# Exploring a minibinder for a bacterial macro domain, mutation by mutation

The target is a bacterial macro domain-containing protein.

Target sequence: MAETITYLRGDATAPQGKGARIIAHVCNDLGGWGKGFVLALSRRWPEPEAAFRRWHRERAGNDFGLGALQLVQVGPQLWVANMVGQRGIRTGRSTGVPVRYEAIDAALARLAPEARRLGASVHMPRIGCGLAGGRWERVEPLIAERLTARGVPVTVYDH

Starting binder: MKLKFKTDEDMIEFVHKLDPDYAEELQKRAREPGGKEKVLELLKEKYGEDAVSKEDFDDLFVMFL

Folding the sequences together gives this model.
């Protein structure tokens, strides 16, 4: 039933369906919240940005880093999952890409039990792509293995 | 220049090693109108008038957004 990813056109910050829902996205490991999907999140809710900035600020005493997951509630049955899946931010001198597939994999592995505990479906943009420079053919199998194969329904939204 | 960066990895490591309160201030100012100049002024206050070249700063500023 939830063995494959559902693809829809729409806004991942307004996920479709009913019941418990988690909006998952990839963050950088510099604590930045200045470009891309995060701005759409902040236009709706202040909590994901505020929690993410505090998590990074206090990182000497917590688990912040590549592969980590922070789950932030924004409504009675709605959460945002801040997944640290990119190293730095792409610049004009970058010779590689910020995406870290192993970090996305680790964060997704941490997300699965939370989604099951909440009875939540997971909703996301094409994470790790765009500004992070990732290839969807590298990210999609991770989502399948860590979420849909584990009974967690996933919807990916395209504009 | 006081701050010199050969690669983007050098910049990333510099940002990671900043005092957290200072880094937060840089990020906050970066998002304000005129943020690029505000961040440059904060860097100059800490590292001197020759804190960073224009080329390095153009790339470094992105890392505070």
């Amino acid at each position: 039933m939830a063995e494959t990813i559902t693809y829809l056109r729409g806004d991942a910050t307004a996920p479709q369906g009913k019941g418990a829902r988690i909006i998952a996205h990839v963050c950088n490991d510099l604590g930045g919240w200045g470009k891309g999907f995060v701005l759409a999140l902040s236009r709706r809710w202040p909590e994901p940005e505020a929690a993410f900035r505090r998590w990074h600020r206090e990182r000497a005493g917590n688990d912040f880093g590549l592969g980590a997951l922070q789950l932030v509630q924004v409504g009675p049955q709605l959460w945002v999952a801040n997944m640290v899946g990119q190293r730095g931010i792409r610049t004009g001198r970058s010779t590689g890409v910020p995406v870290r597939y192993e970090a996305i994999d680790a964060a997704l592995a941490r997300l699965a039990p939370e989604a099951r505990r909440l009875g939540a479906s997971v909703h996301m943009p094409r994470i790790g792509c765009g500004l992070a420079g990732g290839r969807w053919e590298r990210v999609e199998p991770l989502i399948a293995e860590r979420l849909t194969a584990r009974g967690v329904p996933v919807t990916v939204y395209d504009h | 220049m006081k701050l010199k960066f050969k690669t983007d990895e050098d910049m990333i490591e510099f940002v990671h090693k900043l005092d957290p309160d200072y880094a937060e201030e840089l990020q906050k100012r970066a998002r304000e109108p005129g943020g690029k100049e505000k961040v440059l002024e904060l860097l100059k206050e800490k590292y001197g008038e020759d804190a960073v070249s224009k080329e390095d700063f153009d790339d470094l500023f992105v890392m505070f957004l």

All structures and binding effects described here are inferred by computation, not observed in experiments.

## 1. Glu24Arg

With the starting design as parent, Glu24Arg sharply lowers predicted affinity. Glu24, in the binder's second helix, forms a salt bridge with target Arg57, whereas the mutant cannot be placed reliably on the target. Swapping an attraction for two neighboring positive charges is the likely cause.

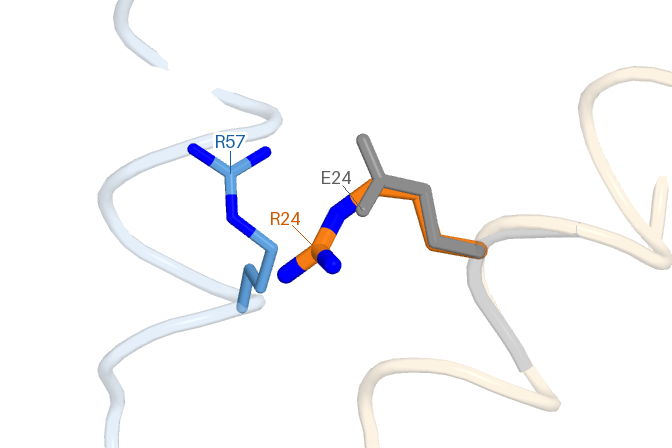
Glu24Arg overlaid on the parent's pose, with the old side chain gray, the new one orange and target Arg57 blue. The close-ups each come from a single predicted structure, whose polar contacts are dashed; some don't hold up in repeat predictions, and the text doesn't count them.

## 2. Met63Leu

Compared with the parent, Met63Leu is predicted to reduce affinity. Met63, in the binder's fourth helix, rests against target Leu30. Leucine keeps that contact and adds target Ile89, but binder Glu55 loses its backbone hydrogen bond to target Arg93. A branched side chain may fit less comfortably here than flexible methionine.

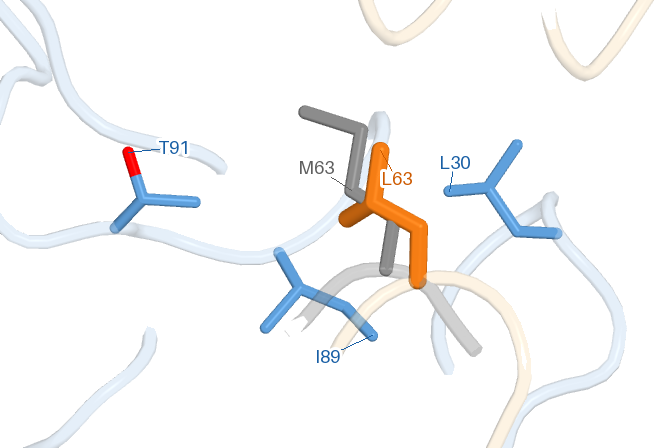
Met63Leu beside target Leu30, Ile89 and Thr91.

## 3. Gln27Glu/Asp59Phe

The predicted binding verdict on Gln27Glu/Asp59Phe: much worse. In the parent, Gln27 hydrogen-bonds to the backbone of target Leu30. Binder Asp59 lies against target Thr91 and Arg93, hydrogen-bonding to the Gly92 backbone and pairing with Arg93's charge. The mutant has no dependable binding mode. Losing either glutamine's hydrogen-bond donor or aspartate's charge could be responsible.

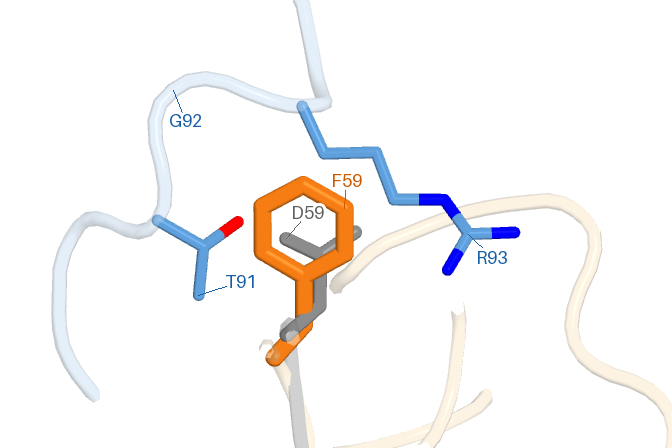
Asp59Phe with target Thr91, Gly92 and Arg93.

## 4. Asp56Phe

In a word, the prediction for Asp56Phe is worse. The binder's fourth helix gives up a salt bridge to target Arg93 for a ring that only grazes it. Aromatic rings can stack against arginine, but this one seems too loosely engaged to replace the acid.

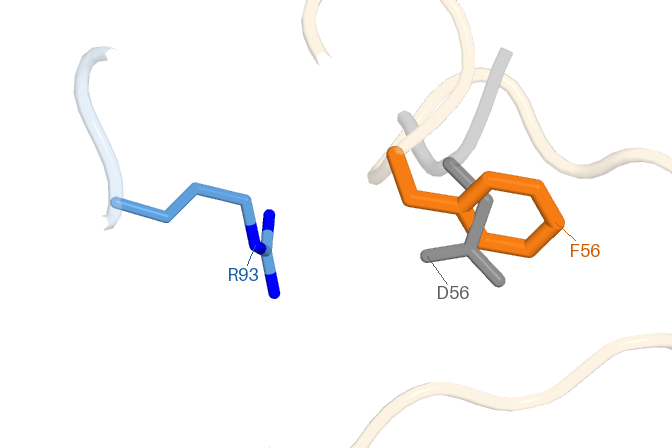
Asp56Phe next to target Arg93.

## 5. Met63Tyr

After Met63Tyr, the modelled interface is plausibly far less stable. Methionine sits against target Leu30, while the tyrosine mutant finds no convincing placement. A rigid ring with a polar tip may be hard to accommodate on this hydrophobic patch.

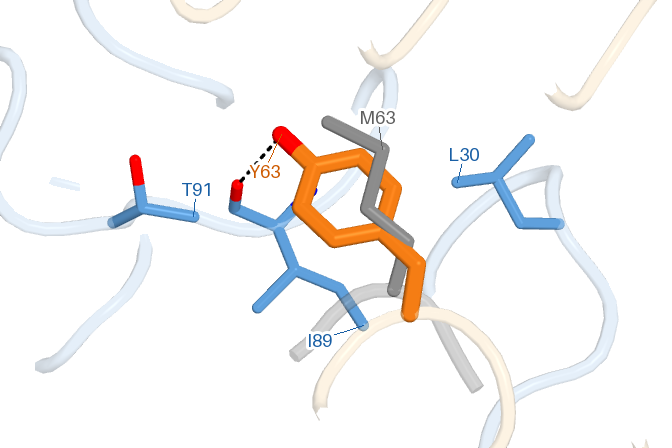
Met63Tyr with target Leu30, Ile89 and Thr91.

## 6. Leu65Glu

Against the parent baseline, Leu65Glu lowers computed affinity. The binder's last residue originally makes backbone-to-backbone hydrogen bonds with target Trp33 and Gly34. Glutamate merely brushes those residues, along with target Gly32 and Arg53. The side chain apparently matters even for backbone bonds, perhaps by positioning the tail.

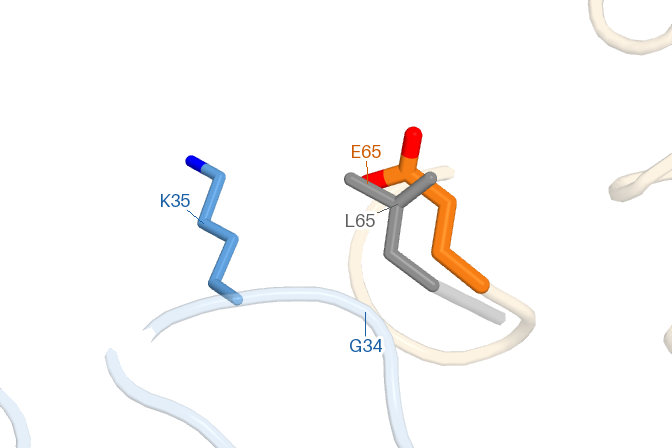
Leu65Glu near target Gly34 and Lys35.

## 7. Asp8Thr/Glu24Asp

Asp8Thr/Glu24Asp is predicted to enhance affinity over the parent. In the binder's first helix, Asp8 leans on target Arg93 and Ser94 and hydrogen-bonds to the serine. Threonine still bonds to Ser94, and now nestles against target Thr91 and hydrogen-bonds to it too. Binder Asp24 preserves the salt bridge to target Arg57 on a shorter side chain, and binder Met63 gains contact with target Ile89.

Either mutation could supply the benefit, and both pass into the new parent.

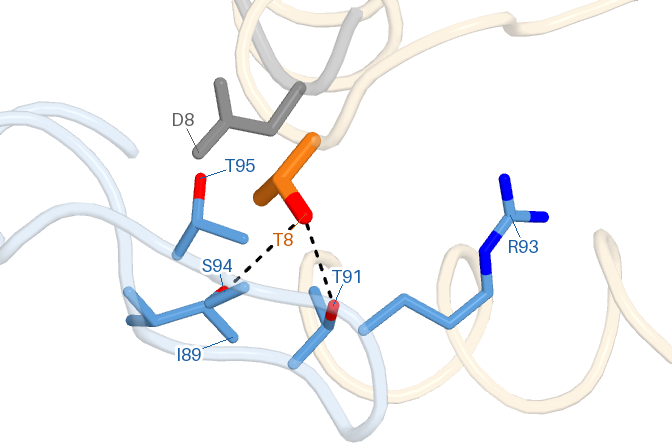
Asp8Thr among target Ile89, Thr91, Arg93, Ser94 and Thr95.

## 8. Phe5Asp

The computed verdict on Phe5Asp: binding is greatly worsened. Phe5, in a binder loop, only skims target Arg93, yet the mutant has no trustworthy bound arrangement. So light a contact does not explain the loss, though the ring might support the binder's own fold.

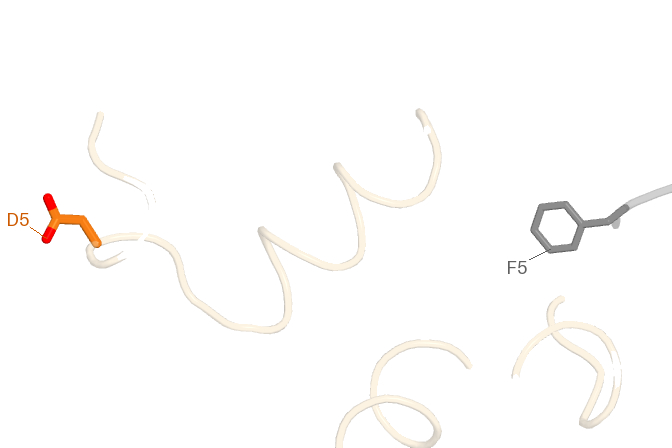
Phe5Asp overlaid on the parent's pose, with no target residue close enough to draw.

## 9. Lys28Asp

Summed up in a word, the forecast for Lys28Asp is better. Lys28, in the binder's second helix, has no lasting target contact, while aspartate forms a salt bridge with target Arg53. Binder Gln27 and the Asp24 backbone also gain hydrogen bonds to that arginine, and binder Asp59 settles against target Arg93.

Matching the target's positive charge seems to outweigh the losses: binder Met63's contact with target Ile89, and binder Leu65's backbone bond to target Trp33. This mutant becomes the parent.

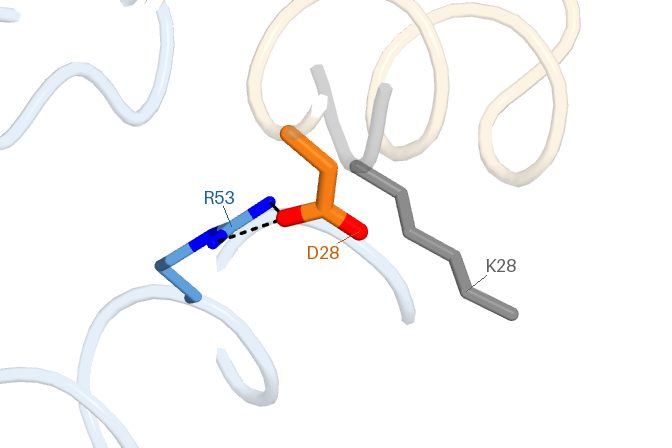
Lys28Asp beside target Arg53.

## 10. Arg31Met

The predicted interface after Arg31Met is plausibly much less stable. Arg31, in the binder's second helix, forms a salt bridge with target Glu49 while sitting near the positive charge of target Arg53. Methionine lies against Arg53 without repulsion but forfeits the bridge, probably a poor trade.

Other contacts shift too. Binder Asp24 and Asp28 gain salt bridges, while binder Met11, His16 and Pro20 lose contacts with target Arg93, Arg59 and Arg57, respectively.

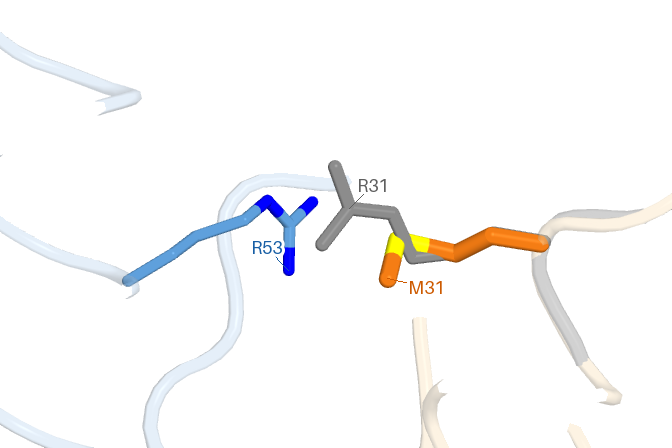
Arg31Met near target Arg53, with the parent overlaid on the mutant's pose.

## 11. His16Arg/Glu55Ala

Relative to the parent, His16Arg/Glu55Ala steeply lowers expected affinity. His16, in the binder's first helix, sits against target Asp29 and Leu30 and hydrogen-bonds to Asp29 and Arg87. Its backbone bonds to target Arg59, as binder Glu55's does to target Arg93. No reliable complex emerges for the mutant. Arginine may crowd the histidine site, but the two effects cannot be separated.

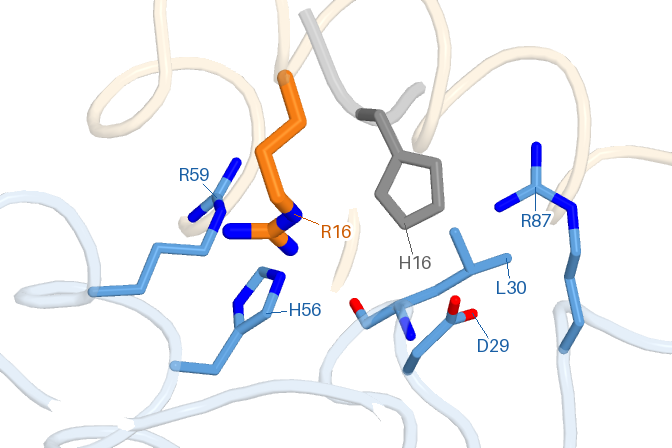
His16Arg overlaid on the parent's pose, with target Asp29, Leu30, His56, Arg59 and Arg87.

## 12. Ala23Leu

Compared with the parent, Ala23Leu is predicted to increase affinity. Alanine, in the binder's second helix, makes no consistent target contact, whereas leucine just reaches target Leu30 and His56. Binder Thr8 and Met63 gain contact with target Ser94 and Ile89, respectively, although binder Gln27 loses its hydrogen bond to target Arg53.

Leucine's own contact is light, so it may help indirectly by settling the helices. It carries forward into the parent.

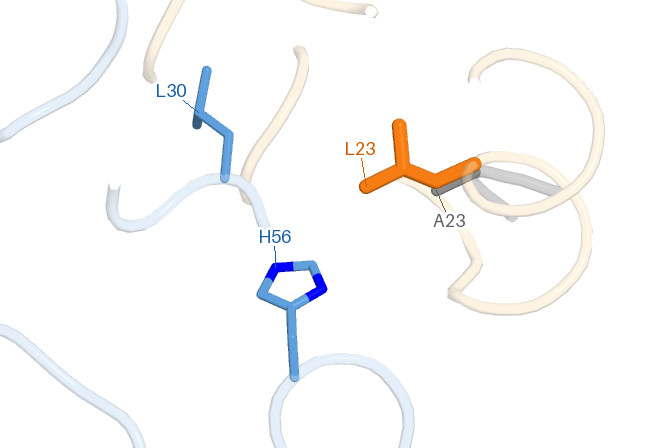
Ala23Leu with target Leu30 and His56.

## 13. Arg31Leu

The modelled binding verdict for Arg31Leu: worsened. In this parent, Arg31 pairs with target Glu49, hydrogen-bonds to the target's Trp33 backbone and rests on Gly34. Leucine offers only a glancing contact with target Arg53. Again, arginine's interactions appear to be worth the nearby repulsion.

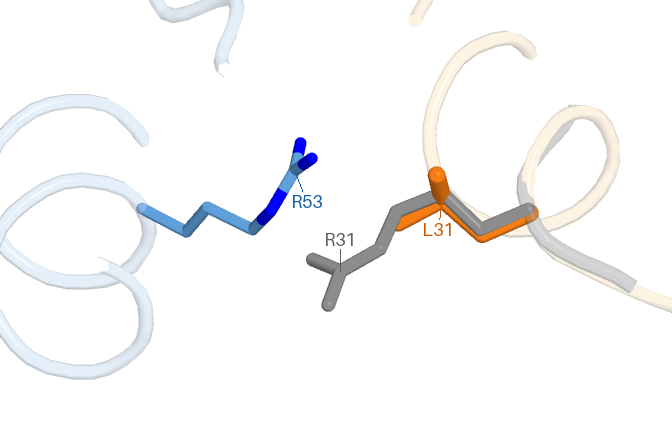
Arg31Leu near target Arg53, with the parent overlaid on the mutant's pose.

## 14. His16Lys

If I had to give His16Lys a one-word prediction, it would be neutral. Lysine replaces histidine's hydrogen bond to target Asp29 with a salt bridge and retains the contacts with target Leu30 and Arg59. It also brings positive charge near target Arg87, which may cancel the gain. The parent keeps histidine.

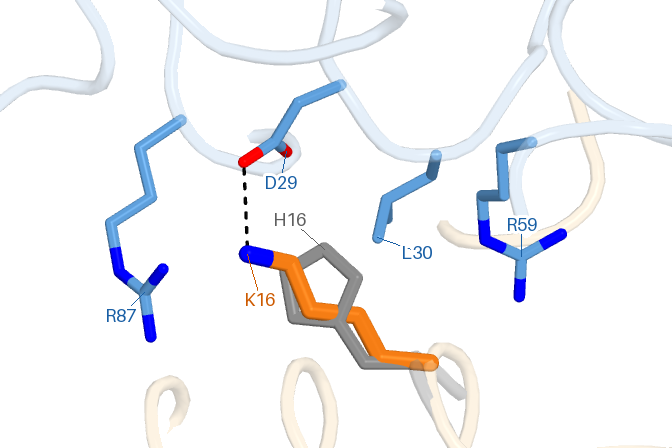
His16Lys among target Asp29, Leu30, Arg59 and Arg87.

## 15. Leu18Gln

With Leu18Gln, the computed interface is plausibly far less stable. Leu18, in a binder loop, hardly meets target Arg59, yet the mutant's position on the target becomes uncertain. The contacts leave this unexplained; a polar side chain might disturb packing within the binder.

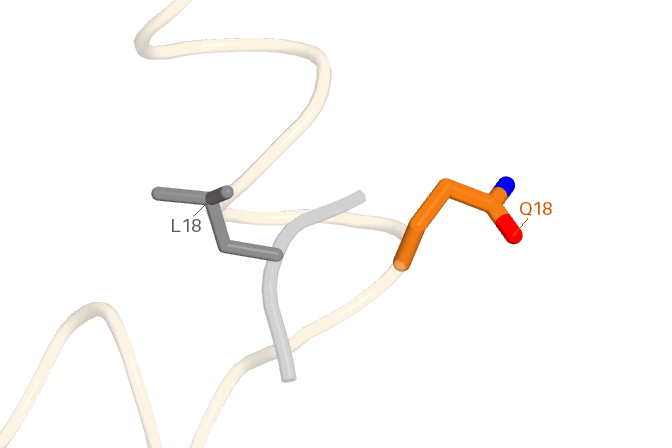
Leu18Gln overlaid on the parent's pose, with no target residue near enough to show.

## 16. Lys6Ala/Asp21Ala

Lys6Ala/Asp21Ala keeps predicted affinity at about the parent's baseline. Binder Lys6 only grazes target Arg93, as does its replacement. Binder Asp21 has a faint contact with target Arg57 that alanine does not sustain. Both side chains look peripheral, and neither mutation is kept.

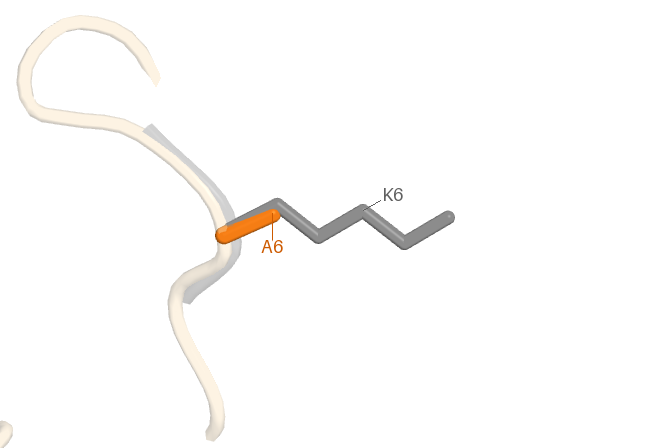
Lys6Ala, with no target residue within drawing range.

## 17. Leu23Phe/Arg31Glu

Leu23Phe/Arg31Glu is predicted to leave affinity far below the parent's. Binder Phe23 meets target Leu30 and His56 more fully than leucine does. Binder Glu31 pairs with target Arg53 but abandons target Glu49, Trp33 and Gly34. Despite some gains elsewhere, binder Met11 and Asp59 lose their packing against target Arg93, and Asp59 loses its bond to target Gly92.

Removing Arg31 is a reasonable suspect given the earlier mutants, but phenylalanine could contribute too.

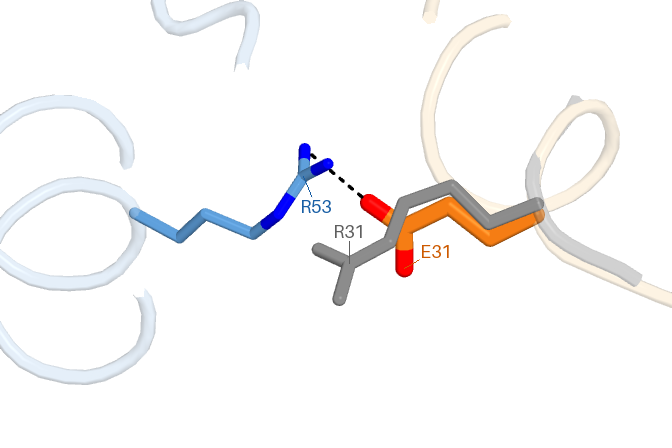
Arg31Glu beside target Arg53, with the parent overlaid on the mutant's pose.

## 18. Met63Phe

For Met63Phe, the predicted verdict is weaker binding. The ring keeps methionine's contacts with target Leu30 and Ile89 and adds Gly88 and Thr91. Binder Thr8 and Glu55 gain interactions with target Arg93. However, binder Phe5 loses its backbone hydrogen bond to that arginine, and Thr8 loses its bonds to target Thr91 and the Ser94 backbone. The extra bulk may push the polar partners out of alignment.

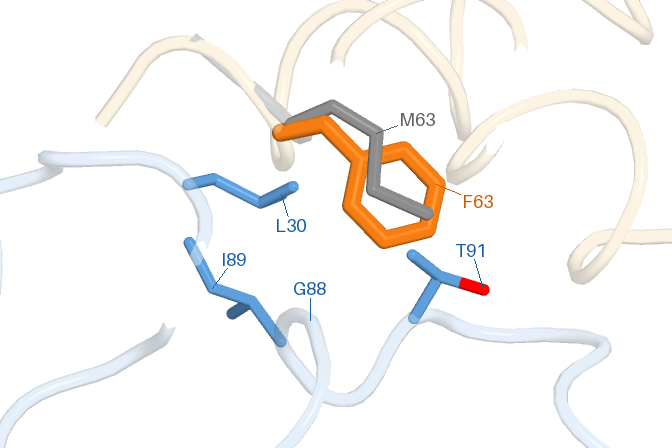
Met63Phe among target Leu30, Gly88, Ile89 and Thr91.

## 19. Ile12Met

One word covers the prediction for Ile12Met: worse. Both side chains reach from the binder's first helix to target Arg87 and Gly88. Elsewhere, binder Glu13 loses its salt bridge to Arg87, binder Met63 leaves target Ile89, and binder Gln27 shifts its hydrogen bond from the target's Leu30 backbone to Gly31. Isoleucine's compact, branched shape may seat the helix better.

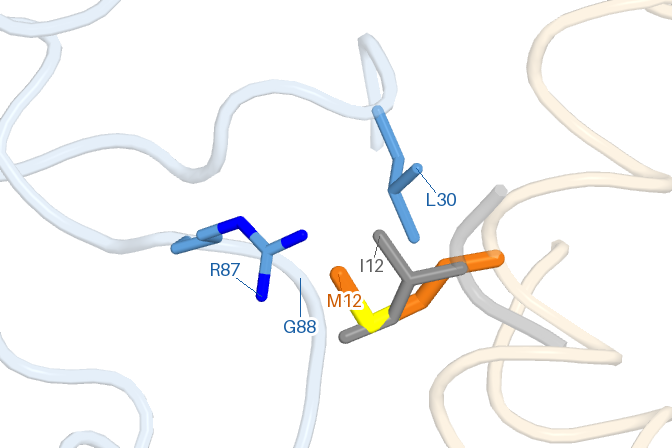
Ile12Met with target Leu30, Arg87 and Gly88.

## The final design

The best design is mutant 12, which carries Asp8Thr/Ala23Leu/Glu24Asp/Lys28Asp. It is predicted to bind far better than the starting binder, with a confidently modelled interface.

Final sequence: MKLKFKTTEDMIEFVHKLDPDYLDELQDRAREPGGKEKVLELLKEKYGEDAVSKEDFDDLFVMFL

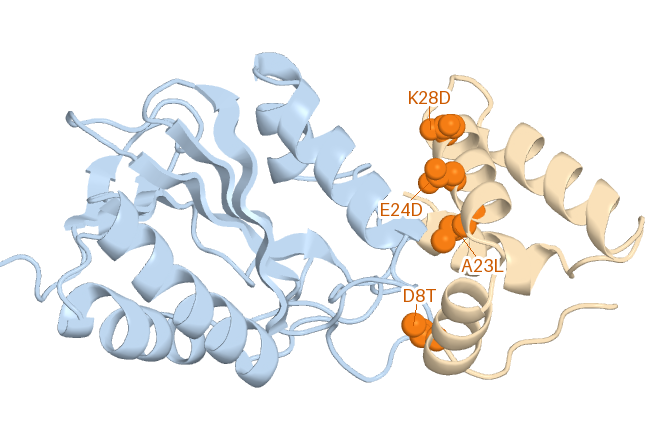
The final complex, with the target pale blue, the binder pale orange and side chains that differ from the start as orange spheres.

## What this target wants from a binder

The predictions favor acids facing the target's arginines. Binder Asp24 and Asp28 serve the target's Arg53/Arg57 patch, and binder Asp56 and Asp59 meet target Arg93. Binder Glu9 and Glu13 pair with target Arg87, though neither is tested by mutation. Binder position 31 is the exception, favoring an arginine that reaches target Glu49 and the Trp33 backbone.

Around target Leu30, Gly88 and Ile89, the models favor moderately sized hydrophobic side chains: isoleucine at binder position 12, leucine at 23 and flexible methionine at 63. Hydrogen bonds from binder Thr8, His16, Gln27 and the Glu55 backbone complement them, with lysine tolerated at 16.

The predictions argue against a positive charge at binder position 24, rings at 56 or 63, an acid at 65, and polar replacements for binder Phe5 or Leu18, however little those side chains touch the target. They also favor judging each new contact by what it displaces, especially along the target's Thr91–Ser94 loop.